The target is an MPN domain-containing protein from Planctomycetota.

Target sequence: MLKLEIPNDIFADMLAQARAEAPIECCGILAGSGGRVEKLYKIANAESRNDHFMMEPEQQFAAVKDIRSASLDMLAIYHSHPETPARPSAEDIRLALTPGVVYLIVSLHGSNGGLAVKGFQIEDGNVTEVPVEVLQK

Starting nanobody, numbered sequentially along the chain: QVQLVESGGGLVQAGDSLRLSCAASGRTFGYYSMGWFRQAPGKERERVASISYDGGSTDYADSVKGRFTISRDNAKRTLYLQMNTLKPEDTAVYYCAAWGRSGDFYWGQGTQVTVSS

Co-folded model of the target and the binder:
């Protein structure tokens, strides 16, 4: 994937989820085609630990089924970093098992206290940044 | 890819205990959270218990709390469900499942548990 394109309304909705669930990490799936996101699946974090996330399994399974029935591709899996930068942790890297998806990190505490959203391709432990473009309607 | 094979189901009496096992093959077992789901006739599949990839977190459906215990042995690539004080309403096909952070989700074929009164 050369870049991930996210419509502004979907991007804003993802950020709203991240802010609403802080300080707990939020998570979910972005689906679409040709690198352009068409649908957001917000998924509850099943972890009770503050610095971990794992998608709630029933919601994760339901999202995967809906993506297939809608003839979409899973483009990105996102989670938030409420208190750390938009960089994948060692655990994020180790647990990134699916090639070809973008691992999108929404940080609420970037430099200067601002928002930072970055996408990564992670394959065999190798991390490459993927451009993320927010589309105006 | 991951393949999951359940075993240990059967016919038991109310009040009995039963232990289910799920053997996993494929990718490293320790990268996946796992769980047991069940489906009774005419009902939707429901989560029974789940355990994190490192065993640090467990969760149980209210209907089984205090009676069922989920555990995993990463060295043996095996997930377990100890089911104590079984009730007729526990009758179902029990499925092993594994899921990762990358959206991957795997199901076993299921094993029948029947609890007679």
């Amino acid at each position: 994937m050369l870049k991930l394109e996210i419509p502004n309304d979907i991007f804003a909705d993802m950020l709203a989820q991240a802010r609403a669930e802080a300080p707990i990490e939020c998570c979910g799936i972005l689906a679409g085609s040709g690198g352009r996101v068409e649908k957001l699946y917000k998924i509850a974090n099943a972890e009770s630990r503050n610095d971990h996330f794992m998608m709630e399994p029933e919601q994760q399974f339901a999202a995967v089924k809906d993506i297939r029935s809608a003839s979409l591709d899973m483009l990105a899996i996102y989670h938030s970093h409420p208190e750390t930068p938009a960089r994948p942790s060692a655990e994020d890297i180790r647990l990134a098992l699916t090639p070809g998806v973008v691992y999108l990190i929404v940080s609420l505490h970037g430099s200067n206290g601002g928002l930072a959203v970055k996408g990564f391709q992670i394959e065999d432990g190798n991390v490459t940044e993927v451009p993320v473009e927010v589309l105006q309607k | 890819q991951v393949q999951l094979v359940e075993s240990g189901g059967g016919l038991v009496q109310a009040g009995d205990s039963l232990r289910l096992s799920c053997a996993a093959s494929g990718r490293t077992f320790g990268y996946y959270s796992m769980g047991w789901f069940r489906q009774a006739p005419g009902k939707e599949r429901e989560r029974v218990a789940s355990i994190s990839y490192d065993g640090g977190s467990t969760d149980y459906a209210d209907s089984v709390k205090g009676r069922f215990t989920i555990s995993r042995d990463n060295a043996k690539r095996t997930l377990y469900l100890q089911m104590n004080t079984l009730k007729p309403e526990d009758t179902a096909v029990y499925y092993c499942a594994a899921w990762g952070r990358s959206g991957d989700f795997y199901w076993g074929q299921g094993t029948q548990v029947t609890v007679s009164s």

All structures and changes in binding described here are computer predictions, not laboratory measurements.

The first candidate combines Ser52Arg in CDR2 with Ser102Lys in CDR3. Ser52 grazes target Glu47 and Arg49, while Ser102 hydrogen-bonds to target Tyr103 and the backbone of Leu97 and Thr98. Predicted binding is greatly reduced, and the starting design remains the parent sequence. No reliable binding mode emerges; either long, positive side chain may overfill a serine's space.

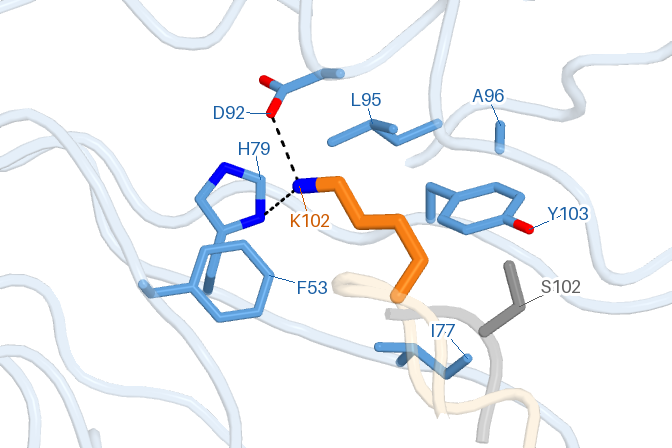
Ser102Lys is shown near target Asp92, Leu95 and Tyr103, with the old side chain gray, the new one orange and target residues blue. Only one of the repeated predictions is pictured each time, with dashes for its possible hydrogen bonds; the discussion ignores those that don't recur across predictions.

Phe105Glu replaces a CDR3 ring that rests on target Pro57 and Phe61. The change is predicted to be strongly beneficial and enters the parent sequence. Glu105 keeps only the Phe61 contact, but binder Phe37 and Trp99 now also reach that residue. Removing one ring may let the others settle against the target, outweighing a few lost hydrogen bonds.

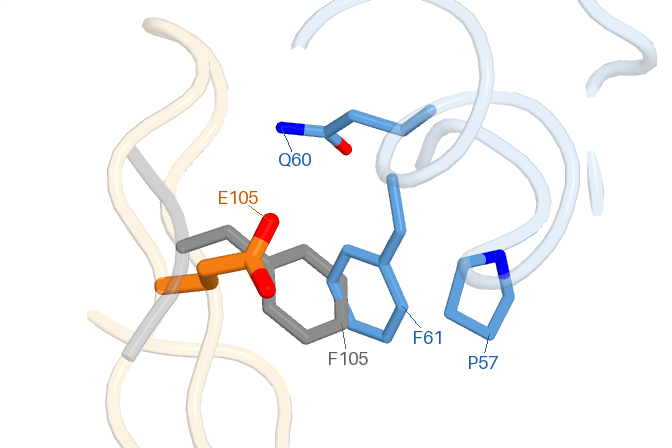
Phe105Glu is shown with target Pro57, Gln60 and Phe61.

Ser52Glu puts an acid where serine skims target Glu47, Arg49 and Met54. Predicted binding is reduced, so serine stays. Glu52 forms a salt bridge with target Arg49 and a hydrogen bond to His52, but lies near the negative Glu47. That repulsion, and the loss of binder Arg47's salt bridge to target Glu56, probably outweigh the gains.

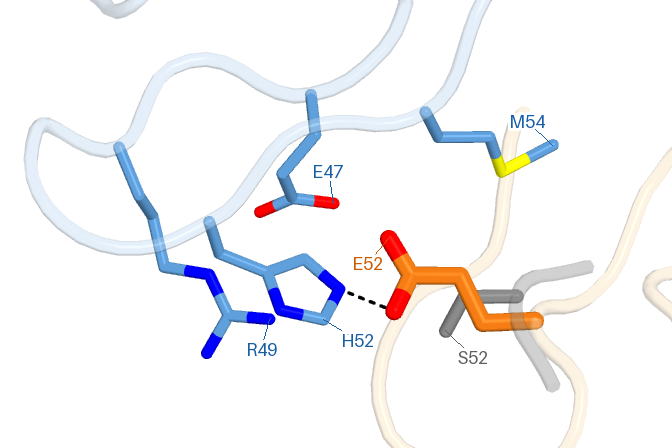
Ser52Glu is shown with target Glu47, Arg49, His52 and Met54.

In CDR1, Arg27Tyr replaces a residue now only brushing target Leu97. The change is predicted to be roughly neutral and is not kept. Tyrosine finds no lasting contact, suggesting that this position contributes little.

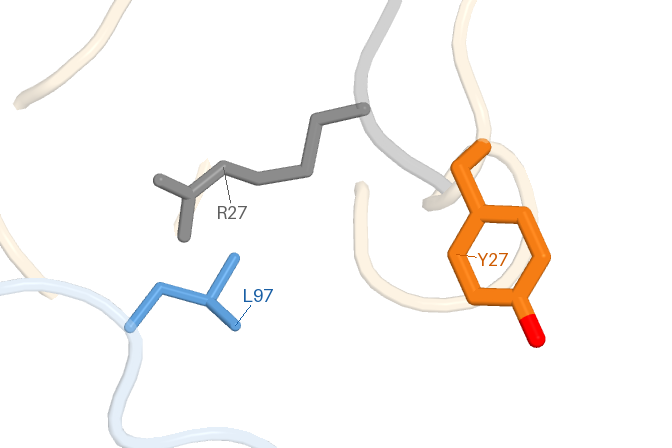
Arg27Tyr is shown with target Leu97.

Tyr32Leu, also in CDR1, removes a ring lying against target Leu97. Predicted binding is improved, and leucine joins the parent sequence. Leu32 itself makes only light contact with Leu97, but binder Arg101 gains a backbone hydrogen bond to target Gln60. The smaller side chain may let neighboring loops sit better.

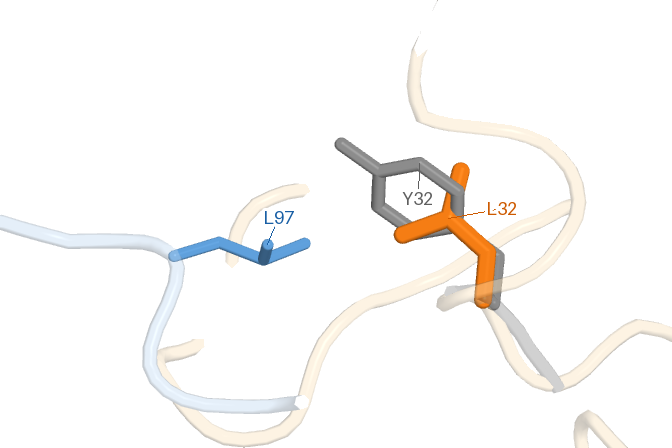
Tyr32Leu is shown with target Leu97.

The next candidate pairs Asp54Thr and Gly56Lys in CDR2. Asp54 forms a salt bridge with target Arg49, although it lies near the like-charged Glu91; Gly56 grazes Arg49. Predicted binding is sharply reduced, and both are discarded. Neither new residue holds the target. Losing an acid and adding a base beside an arginine could each be costly.

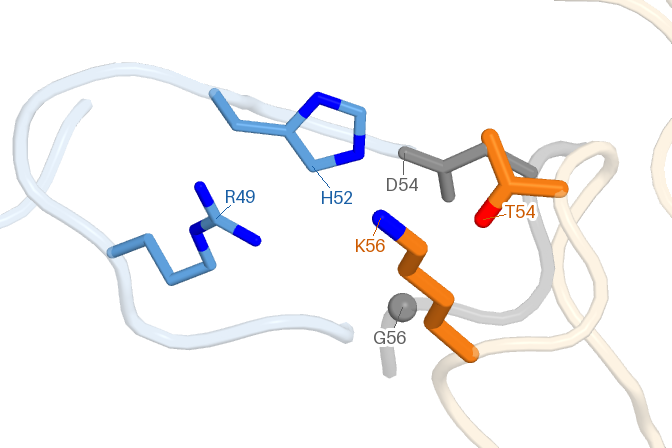
Asp54Thr and Gly56Lys are shown with target Arg49 and His52.

Asp54Gln alters the same partner of target Arg49 on its own. It is predicted to be strongly deleterious, and aspartate stays. Glutamine merely brushes target Glu91 and Arg94, and binder Ser33, Phe37 and Arg47 lose contacts too. The salt bridge seems to help position the whole nanobody.

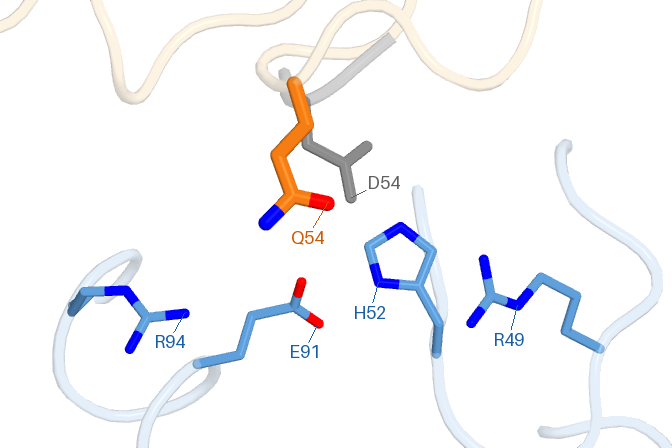
Asp54Gln is shown with target Arg49, His52, Glu91 and Arg94.

Thr28Ile and Glu105Ser come together: Thr28 in CDR1 skims target Leu97, and Glu105 lies against target Phe61. Predicted binding is much reduced, leaving the parent sequence as it is. Ile28 has no stable partner, and Ser105 still meets Phe61. Binder Arg101 loses its salt bridge to target Glu91, a possible cause that cannot be assigned to either change.

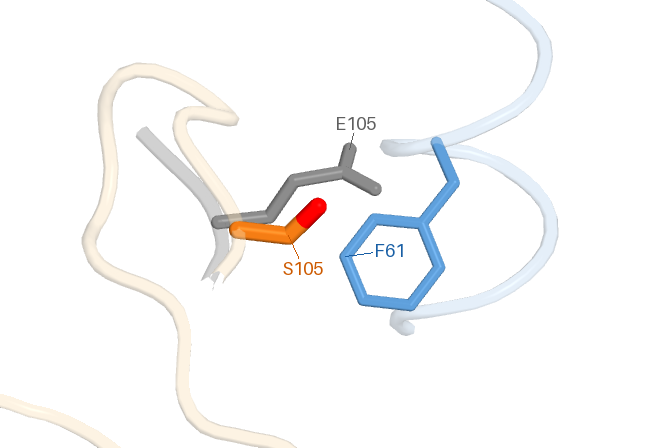
Glu105Ser is shown with target Phe61.

Ser33Arg enlarges a CDR1 residue that sits against target Met54. The change is predicted to be highly deleterious and is dropped. Arginine retains that contact, but binder Asp54 loses its bridge to target Arg49. The added bulk or positive charge probably disturbs this pairing.

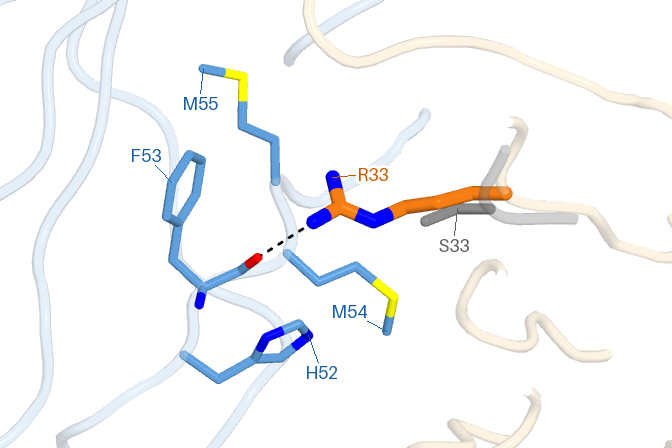
Ser33Arg is shown with target His52, Phe53, Met54 and Met55.

Another candidate carries Tyr31Glu and Leu32Phe in CDR1. Tyr31 lies across target Arg94, Leu95 and Leu97, while Leu32 lightly touches Leu97. Predicted binding is reduced, and neither is retained. Glu31 keeps the leucine contacts but forms no salt bridge with Arg94. Phe32 rests on Leu97, perhaps restoring the drawback of a ring here, though the two effects cannot be separated.

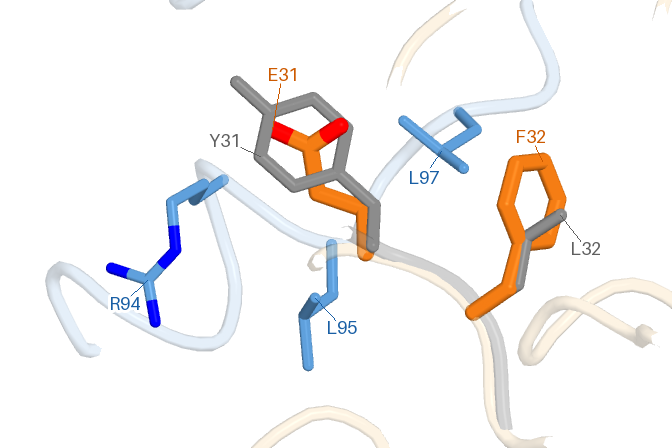
Tyr31Glu and Leu32Phe are shown with target Arg94, Leu95 and Leu97.

Trp99Asp replaces the large CDR3 ring covering target Pro57 and Phe61. Predicted binding is greatly reduced, so tryptophan remains. The model can no longer place the nanobody with confidence, probably because a small, charged group cannot cover this hydrophobic patch.

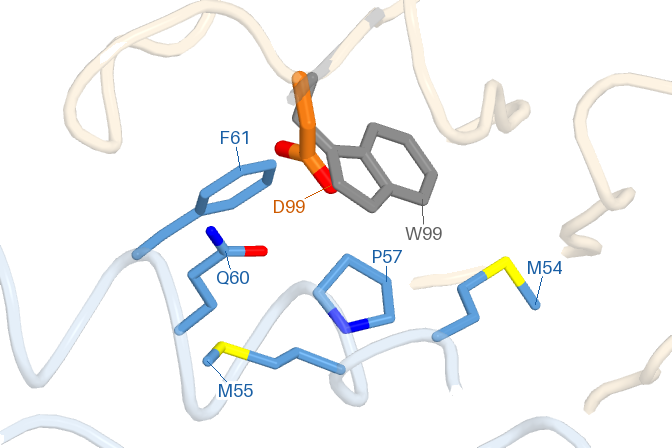
Trp99Asp, laid onto the parent's pose, is shown with target Met54, Pro57, Gln60 and Phe61.

Tyr31Asp is tried with Met34Ser, both in CDR1. Tyr31 spans target Arg94, Leu95 and Leu97, whereas Met34 has no consistent target contact. The pair is predicted to be beneficial, and both enter the parent sequence. Asp31 forms a salt bridge with Arg94 while still touching Leu97, and binder Tyr53 also reaches Arg94. The bridge, which Glu31 did not make, is a plausible explanation, but Ser34 could contribute indirectly without touching the target.

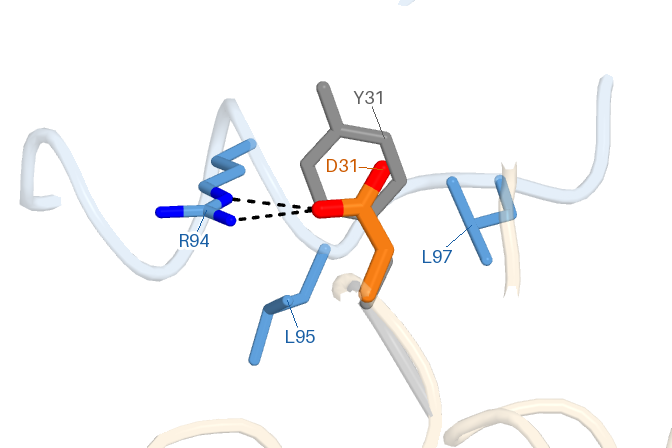
Tyr31Asp is shown with target Arg94, Leu95 and Leu97.

Tyr53Gln alters a CDR2 residue that hydrogen-bonds to target Glu91 and leans on Glu91, Arg94 and Leu95. Predicted binding is reduced, and tyrosine is kept. Glutamine holds only Leu95, apparently lacking the breadth and reach of the hydroxyl-tipped ring.

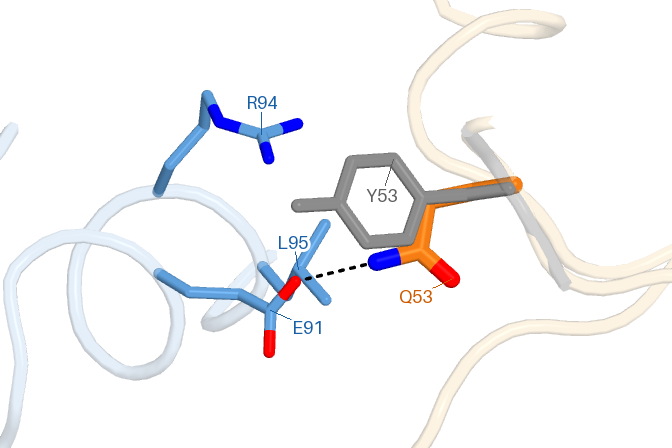
Tyr53Gln is shown with target Glu91, Arg94 and Leu95.

Asp54Asn removes the charge that pairs with target Arg49 while preserving the side chain's shape. It is predicted to be strongly deleterious and is set aside. Asparagine makes no persistent contact. Together with the threonine and glutamine candidates, this suggests that the negative charge itself matters, despite nearby target Glu91.

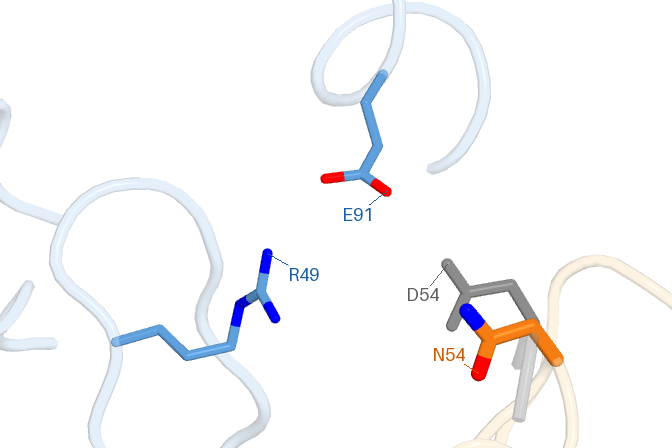
Asp54Asn is shown with target Arg49 and Glu91.

With Leu32Arg, a charged residue replaces the leucine now nestled against target Leu97. Predicted binding is reduced, so leucine stays. Arginine still meets Leu97, but binder Arg47 and Tyr53 lose contacts. Like the aromatic rings, it may be too large for this spot.

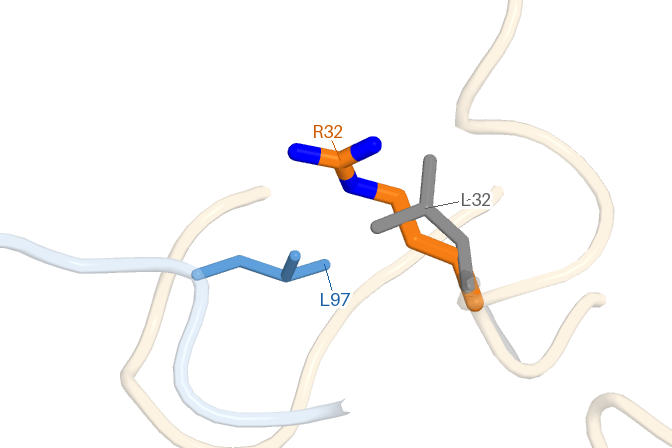
Leu32Arg is shown with target Leu97.

Ser57Lys lengthens a CDR2 residue that touches target Glu47 and hydrogen-bonds to Ser48. The change is predicted to be highly deleterious and is not adopted. Lysine bonds to the backbone of target Ala46 instead of Ser48 and forms no salt bridge with Glu47. Binder Ser33, Phe37 and Arg47 lose contacts, suggesting that the longer chain displaces the nanobody.

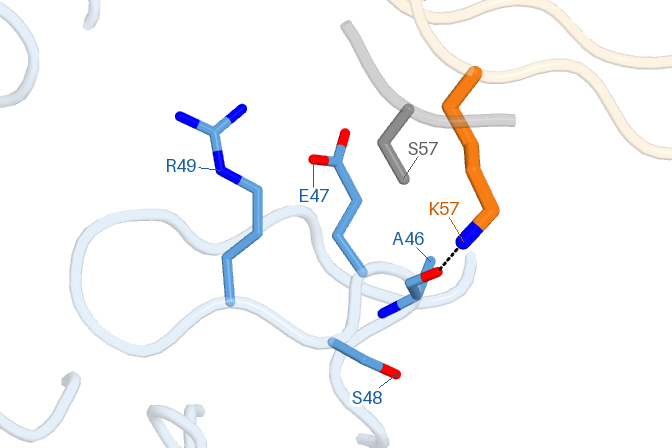
Ser57Lys is shown with target Ala46, Glu47, Ser48 and Arg49.

Ser52Ala and Glu105Asp each trim a side chain. Ser52 now hydrogen-bonds to target Arg49, and Glu105 rests on target Phe61. Predicted binding is much reduced, and the parent sequence stands. Alanine cannot make the hydrogen bond; Asp105 still meets Phe61, but neighboring contacts with target Pro57 and Glu58, made by binder Arg47, disappear. Either change could be responsible.

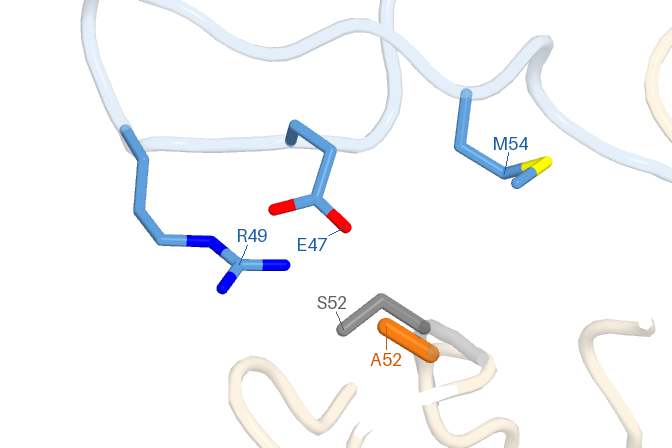
Ser52Ala is shown with target Glu47, Arg49 and Met54.

Ile51Tyr replaces a CDR2 residue that only grazes target Met54. It is predicted to be strongly deleterious, and isoleucine stays. Tyrosine has no lasting target contact, so direct interactions do not explain the result. This position usually faces into the nanobody, where a ring might distort the loop.

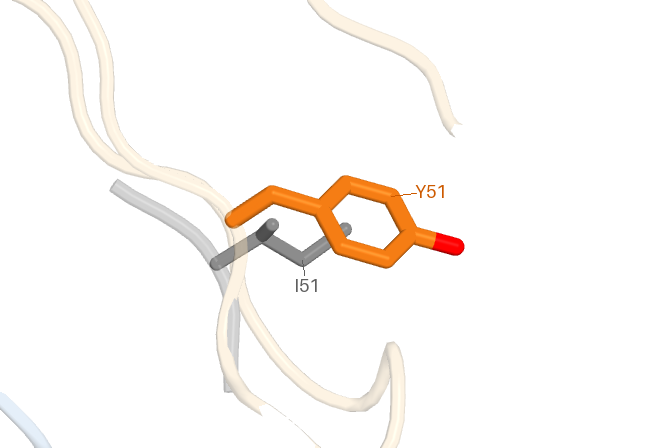
Ile51Tyr is shown with no target residue close enough to be drawn.

The best design overall carries Tyr31Asp, Tyr32Leu, Met34Ser and Phe105Glu. Its predicted binding is greatly improved over the start, and its interface is modelled with confidence.

Final sequence: QVQLVESGGGLVQAGDSLRLSCAASGRTFGDLSSGWFRQAPGKERERVASISYDGGSTDYADSVKGRFTISRDNAKRTLYLQMNTLKPEDTAVYYCAAWGRSGDEYWGQGTQVTVSS

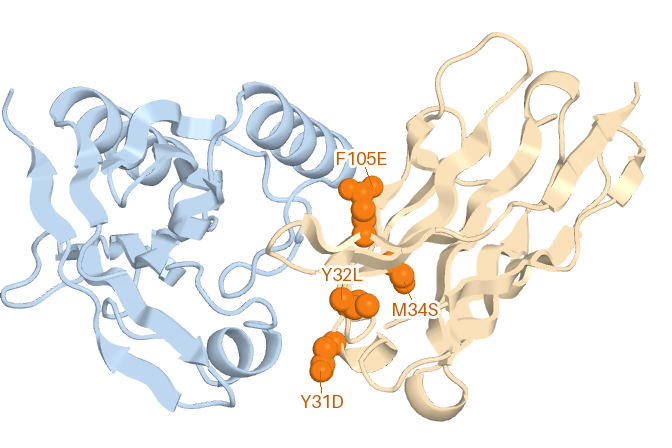
The final complex is shown with the target pale blue, the binder pale orange and the side chains that differ from the start as orange spheres.

For this target, the predictions favor aromatic cover of its Pro57 and Phe61 patch by binder Trp99, supported by Phe37 and Trp107, with glutamate rather than another ring at position 105. They also favor well-placed charges: binder Asp54 against target Arg49 and, less certainly, binder Asp31 against target Arg94. Binder Arg101 pairs with target Glu91 and Asp92, and binder Arg47 with target Glu56, although neither was varied.

Elsewhere on the binder, the predictions favor tyrosine at 53, leucine at 32, isoleucine at 51 and small serines at 33, 52 and 57. They disfavor neutralizing Asp54, replacing Trp99 with an acid, or putting long, charged side chains in place of those serines. A new contact appears to help only if the surrounding ones survive.